# Mutations in an antibody Fv directed at TDRD12

The target is the putative ATP-dependent RNA helicase TDRD12 of *Bombyx mori*.

Target sequence, possibly a single domain (residues cited without a prefix): LSKPKICWSQNKNTVKLKILIAGIEDYKLKIEDRAVAFSANHCDVEYGFKLELYGVVDVNKSRHSNKGQYVLVTMTKLMCRNWLALT

Starting Fv (heavy chain H: and light chain L:, each numbered sequentially): VH: QVQLVQSGAEVKKPGASVKVSCKAFGYTFTDYYMHWVRQAPGQGLEWVGWINPDSGGTNYAQKFQGRVTMTRDTSISTAYMELSRLRSDDTAVYYCARYDEYFDWGAFDIWGQGTMVTVSS VL: DIQMTQSPSSVSASVGDRVTIACRASQDISSYLNWYQQRPGKAPQLLIYAASSLQSGVPSRFSGSGSGTDFTLTINSLQPEDFATYYCQQYDSFPLTFGGGTKLEIK

Co-folded model of the target and the binder:
Amino acid sequence: LSKPKICWSQNKNTVKLKILIAGIEDYKLKIEDRAVAFSANHCDVEYGFKLELYGVVDVNKSRHSNKGQYVLVTMTKLMCRNWLALT
Amino acid sequence: QVQLVQSGAEVKKPGASVKVSCKAFGYTFTDYYMHWVRQAPGQGLEWVGWINPDSGGTNYAQKFQGRVTMTRDTSISTAYMELSRLRSDDTAVYYCARYDEYFDWGAFDIWGQGTMVTVSS
Amino acid sequence: DIQMTQSPSSVSASVGDRVTIACRASQDISSYLNWYQQRPGKAPQLLIYAASSLQSGVPSRFSGSGSGTDFTLTINSLQPEDFATYYCQQYDSFPLTFGGGTKLEIK
Repeated sequence: LSKPKICWSQNKNTVKLKILIAGIEDYKLKIEDRAVAFSANHCDVEYGFKLELYGVVDVNKSRHSNKGQYVLVTMTKLMCRNWLALT
Repeated sequence: QVQLVQSGAEVKKPGASVKVSCKAFGYTFTDYYMHWVRQAPGQGLEWVGWINPDSGGTNYAQKFQGRVTMTRDTSISTAYMELSRLRSDDTAVYYCARYDEYFDWGAFDIWGQGTMVTVSS
Repeated sequence: DIQMTQSPSSVSASVGDRVTIACRASQDISSYLNWYQQRPGKAPQLLIYAASSLQSGVPSRFSGSGSGTDFTLTINSLQPEDFATYYCQQYDSFPLTFGGGTKLEIK
């Protein structure tokens, strides 16, 4: 099971996670209060990970989309403050 | 000076193939995805696909899947788009465009001058 | 696919006028919207990215606004060089899609 490269950024309200897989057609992504899980099959490679997040997110105000060159996950923080790390 | 320079106009018959080139100047070719966008006469813009010049990886809009092939030659900083089994509704100006991005934003900041491809019997 | 609908398809205006052009997405695209200007016979040029950010070198009479599904391009005090076709383009989700264009003509 391969772990894709990721990068992230934040502001006080939001954590954005880029999952660096280009040209993906299908993926599964689950956002929980303090975790995010990803899985996909792409070019005969199985990708997956689960991250335990530093802080708590509002699942109902979080989203994700396939931007073509990567998958973007946008998570709304429950508490409007900067995190010290992603996890 | 950043620019993209495309090959000249082509006239083709239905069923033929066309290969358009796009040479990059003034920036590191492998640092930016190259996209192709077409525009039929008097019509709007239609996204065709992209190539990652570093890896050679590609992704195509569904309507072109199976008919389009995007390649590149990094030694001369040139991207190519080949469209096969041409039909009259493939008549369009074909643009290459550099996709510039910063984290989660992105845009076509540099466009080639366009290559007119005319498909007529 | 995300459909982008522009209105109006064309507009006639005079130099000095204020013009607004609308773009609607078929689903929420946050602020992942760009605007391009295409003068006759020329390639498109980037005007605005991220819904409201002006590209370097673009005059301040251009502005963009909107989020979610409804977006607007505004040109204040129209100049002769602004007569062109304008396209919105979403980059929230693959595949990338453009609006149908709005042609701005001199009255």

All structures and binding changes come from computed predictions of each variant's interface, not from measurements.

## H:F103W

H:F103, in CDR-H3, lies against C7, W8, S9, K16 and K18, and its backbone hydrogen-bonds to K18 and Y70. The tryptophan mutant is predicted to bind about as well, so the starting Fv remains the baseline. The larger ring reaches the same residues, while nearby contacts with Q69 and K16 lapse.

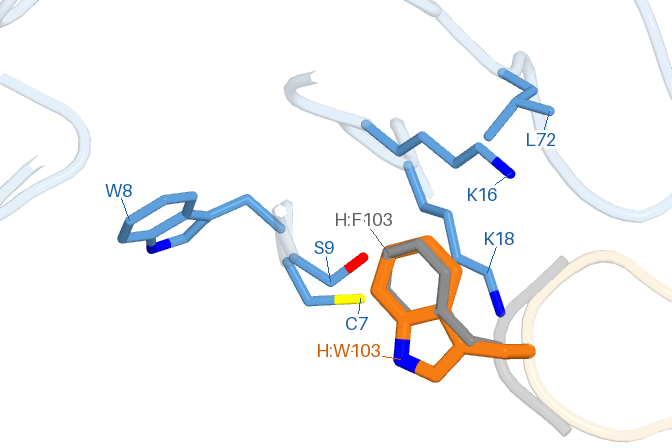
H:F103W, with the old side chain in gray, the new one in orange, and target residues C7, W8, S9, K16, K18 and L72 in blue. Only one of the repeated predictions is pictured each time, with dashes for its possible hydrogen bonds; the text goes by what most predictions agree on, which may be fewer bonds.

## L:L96Y

L:L96, in CDR-L3, has no persistent contact with the target. Tyrosine leaves predicted binding essentially unchanged and is not kept. It meets K67 and hydrogen-bonds to that residue's backbone, and L:D92 gains a salt bridge to K67. Loss of the hydrogen bond between L:D28 and R63 may offset these gains.

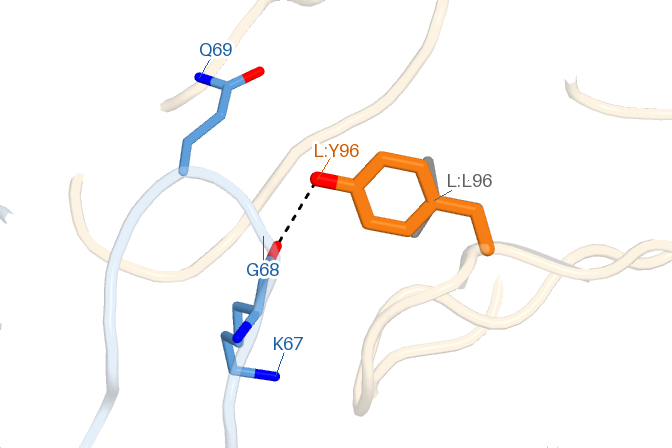
L:L96Y beside target residues K67, G68 and Q69.

## H:F103W/H:W105Y

This mutant enlarges the ring facing C7, W8 and S9 and also replaces H:W105, which has no stable target partner. The prediction is level with the baseline, which stands. H:W103 reaches L72 but loses its backbone hydrogen bond to K18, and H:Y105 remains unengaged.

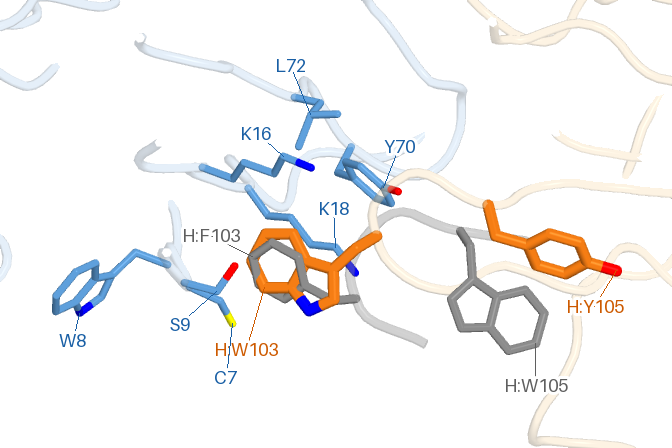
H:F103W/H:W105Y with target residues C7, W8, S9, K16, K18, Y70 and L72.

## L:Y91D/L:F94Q

In CDR-L3, the backbone of L:Y91 hydrogen-bonds to K67, while L:F94 pairs backbone to backbone with N66 and rests on G68. The double mutant is predicted to bind better and becomes the baseline.

Both backbone bonds survive. L:D91 adds a salt bridge to K67, and L:Q94 hydrogen-bonds to the K67 backbone. Elsewhere, the H:D104 backbone bonds to K67 and L:D28 forms a salt bridge with R63. Polar side chains probably suit this charged loop better than aromatic rings, although the two contributions cannot be separated.

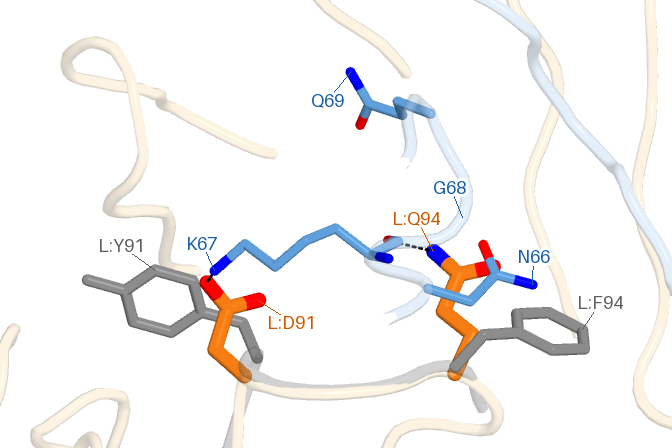
L:Y91D/L:F94Q along target residues N66, K67, G68 and Q69.

## H:F103W/L:S93W

H:F103 now contacts C7, W8, S9 and K18, and L:S93 in CDR-L3 only grazes S65 and N66. Placing tryptophan at both brings no appreciable change in predicted binding, and the pair is set aside. H:W103 adds K16, and L:W93 spreads over Y27, H64, S65 and N66. Lost interactions, including the L:D28 salt bridge to R63, may cancel the wider coverage.

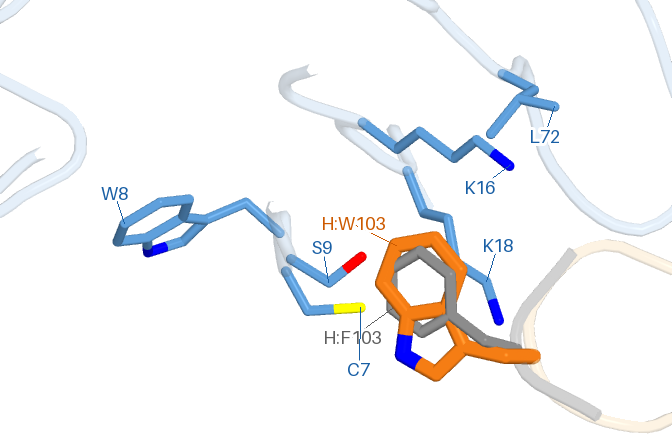
H:F103W facing target residues C7, W8, S9, K16, K18 and L72.

## H:Y33W/H:F103W

H:Y33 in CDR-H1 leans on Q69, and H:F103 covers C7, W8, S9 and K18. With both changed to tryptophan, the Fv is predicted to bind slightly better, and the pair is carried forward. H:W33 extends to A22 and H:W103 to K16, with no contacts lost. The broader rings plausibly add buried surface, though H:F103W alone made no difference in the starting Fv.

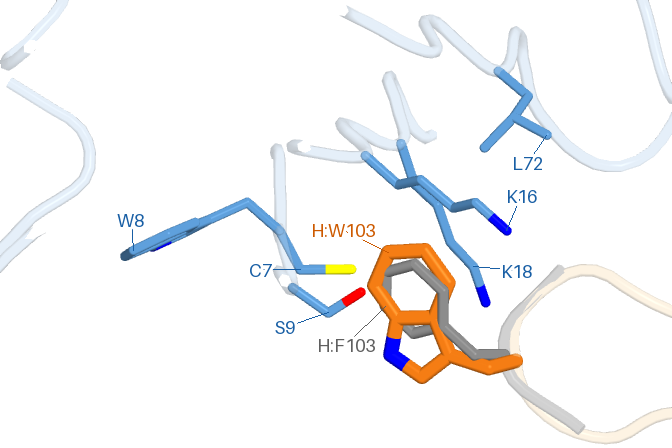
H:F103W among target residues C7, W8, S9, K16, K18 and L72.

## H:S55E/H:N59K/H:W105F/L:D28E

In CDR-H2, H:S55 has no lasting contact and H:N59 touches G23. H:W105 brushes K67, and L:D28 in CDR-L1 holds R63 by a salt bridge and a backbone hydrogen bond. Together the four mutations are predicted to be neutral and are not retained.

H:K59 gains a salt bridge to E25 and a hydrogen bond to the G23 backbone, but L:E28 loses the bridge to R63, so one ion pair may simply replace another. H:E55 and H:F105 find no steady partner.

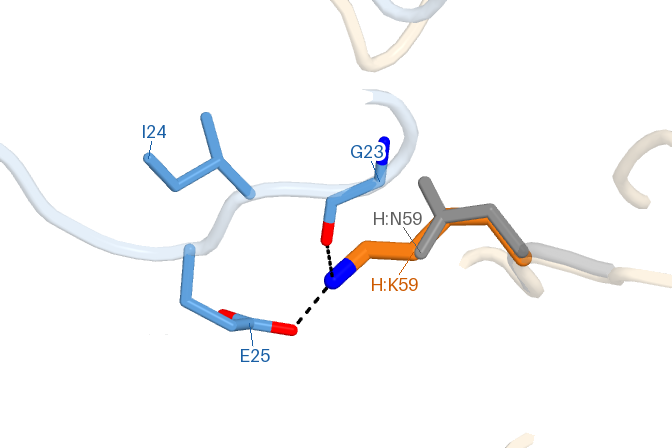
H:N59K next to target residues G23, I24 and E25.

## L:S93W/L:Q94F

L:S93 skims S65 and N66, while L:Q94 pairs with the N66 backbone, contacts K67 and G68, and hydrogen-bonds to the K67 backbone. This mutant is predicted to bind worse, so the baseline holds.

L:W93 covers Y27, S65 and N66, but phenylalanine cannot supply the side-chain bond to K67, and the L:D28 salt bridge to R63 disappears. These polar losses may explain the decline, which cannot be assigned to either mutation alone.

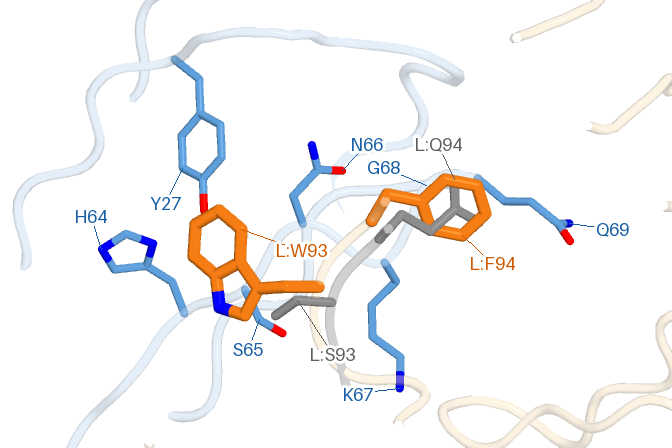
L:S93W/L:Q94F with target residues Y27 and H64 through Q69.

## H:D31G/H:G57Y/L:S93W

Neither H:D31 in CDR-H1 nor H:G57 in CDR-H2 engages the target consistently, and L:S93 lightly touches S65 and N66. Predicted binding stays about the same, and the mutations are dropped. Both heavy-chain positions remain unengaged. L:W93 lies across Y27, H64, S65 and N66, again accompanied by loss of the L:D28 salt bridge, which may negate the added contact.

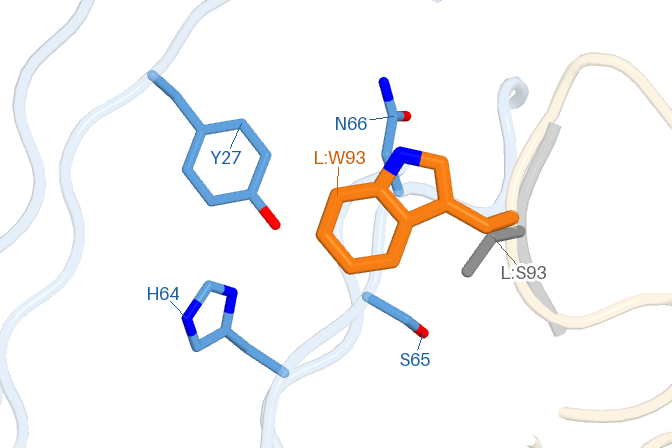
L:S93W beside target residues Y27, H64, S65 and N66.

## H:G57Y/L:D91Y/L:Q94F

This mutant replaces the unengaged H:G57 and restores the starting aromatics at L:D91 and L:Q94, whose side chains both bond to K67. It is predicted to bind far worse and is discarded.

H:Y57 hydrogen-bonds to the A22 backbone and to target residue H42, but neighboring heavy-chain residues lose contact with A22 and G23. Both side-chain bonds to K67 also vanish. Their loss fits the earlier gain from L:Y91D/L:F94Q, although disturbance around H:Y57 may contribute.

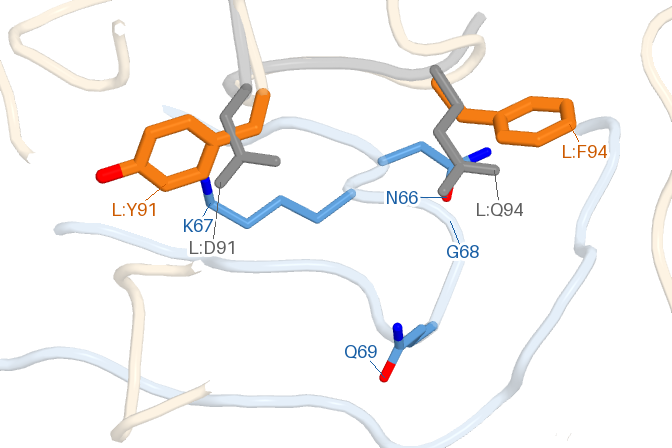
L:D91Y/L:Q94F along target residues N66, K67, G68 and Q69.

## H:N59K/L:L96Y

H:N59 rests against G23, and L:L96 lacks a regular partner. Slightly better binding is predicted for the double mutant, which becomes the baseline.

H:K59 bonds to the G23 backbone and pairs with E25, a likely benefit of complementary charge. L:Y96 hydrogen-bonds to the K67 backbone, while L:Q94 gives up its own bond there and L:D91 loses its salt bridge. Each mutation appeared earlier in a neutral mutant, so the small gain may depend on their combination or background.

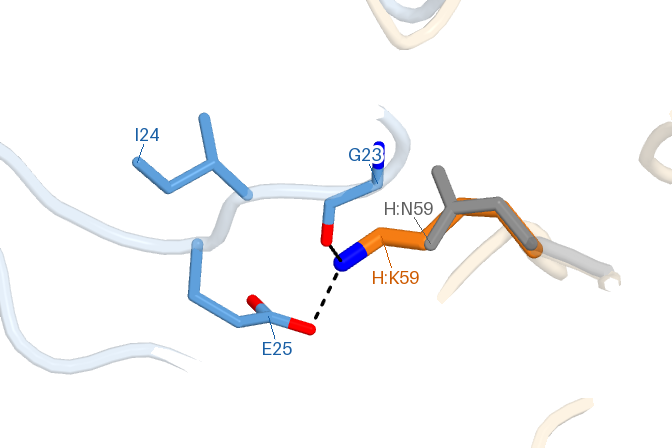
H:N59K with target residues G23, I24 and E25.

## H:W105E

In this baseline, H:W105 of CDR-H3 makes only glancing contact with K16. The glutamate mutant is predicted to bind slightly better and is kept. The contacts do not explain this: H:E105 has no stable partner, and H:D104 loses touch with L72. Longer-range attraction to the lysine-rich surface is one possibility.

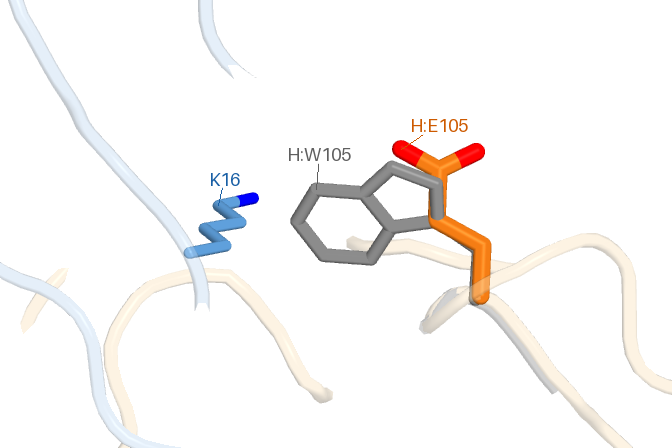
H:W105E and target residue K16.

## L:D92Q

L:D92 in CDR-L3 forms a salt bridge with R63 and hydrogen-bonds to S65 through both backbone and side chain. With glutamine the Fv is predicted to bind worse, so aspartate stays. L:Q92 still touches S65 and keeps the backbone bond, but the salt bridge and side-chain bond are gone, as is the L:D28 backbone bond to R63. A negative charge beside this arginine appears to matter.

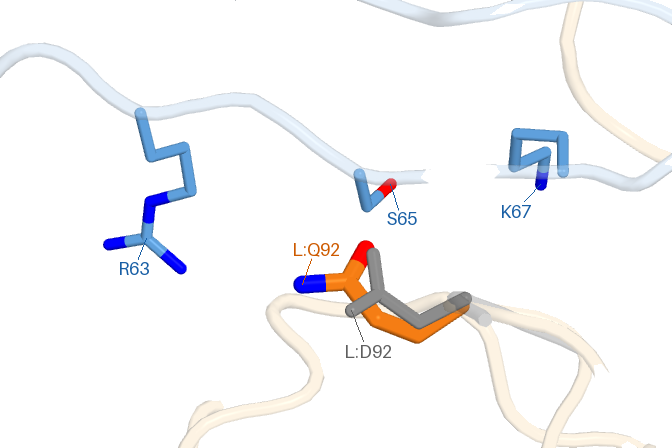
L:D92Q near target residues R63, S65 and K67.

## H:W103I

H:W103 spans C7, W8, S9, K16 and K18, with backbone hydrogen bonds to K18 and Y70. Far worse binding is predicted for isoleucine, and tryptophan is retained. H:I103 keeps only the bond to K18, and H:D104 loses its bond to K67, while H:E101 gains a salt bridge to K18. A short, branched side chain probably cannot cover these strands as phenylalanine and tryptophan do.

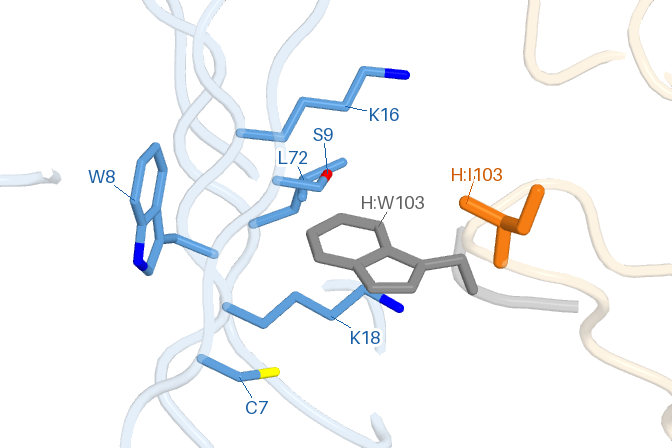
H:W103I facing target residues C7, W8, S9, K16, K18 and L72.

## Final design: H:Y33W/H:N59K/H:F103W/H:W105E/L:Y91D/L:F94Q/L:L96Y

The best design has a confidently modelled interface and is predicted to bind far better than the starting Fv.

Final sequence: VH: QVQLVQSGAEVKKPGASVKVSCKAFGYTFTDYWMHWVRQAPGQGLEWVGWINPDSGGTKYAQKFQGRVTMTRDTSISTAYMELSRLRSDDTAVYYCARYDEYWDEGAFDIWGQGTMVTVSS VL: DIQMTQSPSSVSASVGDRVTIACRASQDISSYLNWYQQRPGKAPQLLIYAASSLQSGVPSRFSGSGSGTDFTLTINSLQPEDFATYYCQQDDSQPYTFGGGTKLEIK

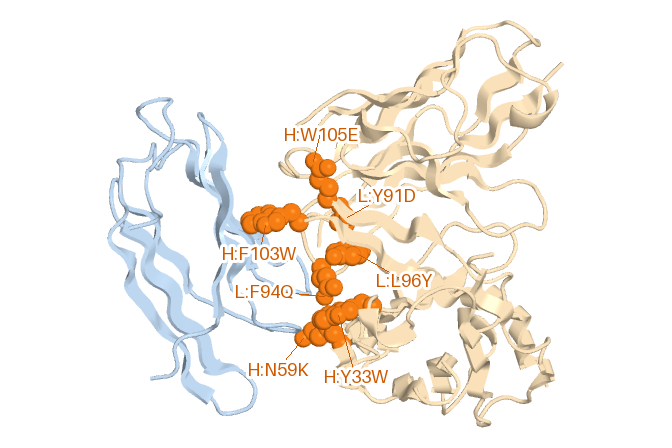
The final complex, with the target in pale blue, the binder in pale orange, and side chains that differ from the start as orange spheres.

The predictions favor a large aromatic at H:103, over C7, W8, S9, K16 and K18, and a polar CDR-L3 along R63 to G68. Aspartate at L:92 pairs with R63, supported by L:D28. Aspartate at L:91 and glutamine at L:94 are favored together near K67, although their side-chain bonds to it are absent from the final model, where L:Y96 bonds to its backbone.

Smaller predicted gains accompany tryptophan at H:33 by A22 and Q69 (with H:W103), lysine at H:59 opposite E25 (with L:Y96), and glutamate at H:105. The predictions argue against a small aliphatic residue at H:103, removing the charge at L:92, or returning to aromatics at L:91 and L:94. Extra bulk at L:93 widens the contact without improving predicted binding in any combination tried.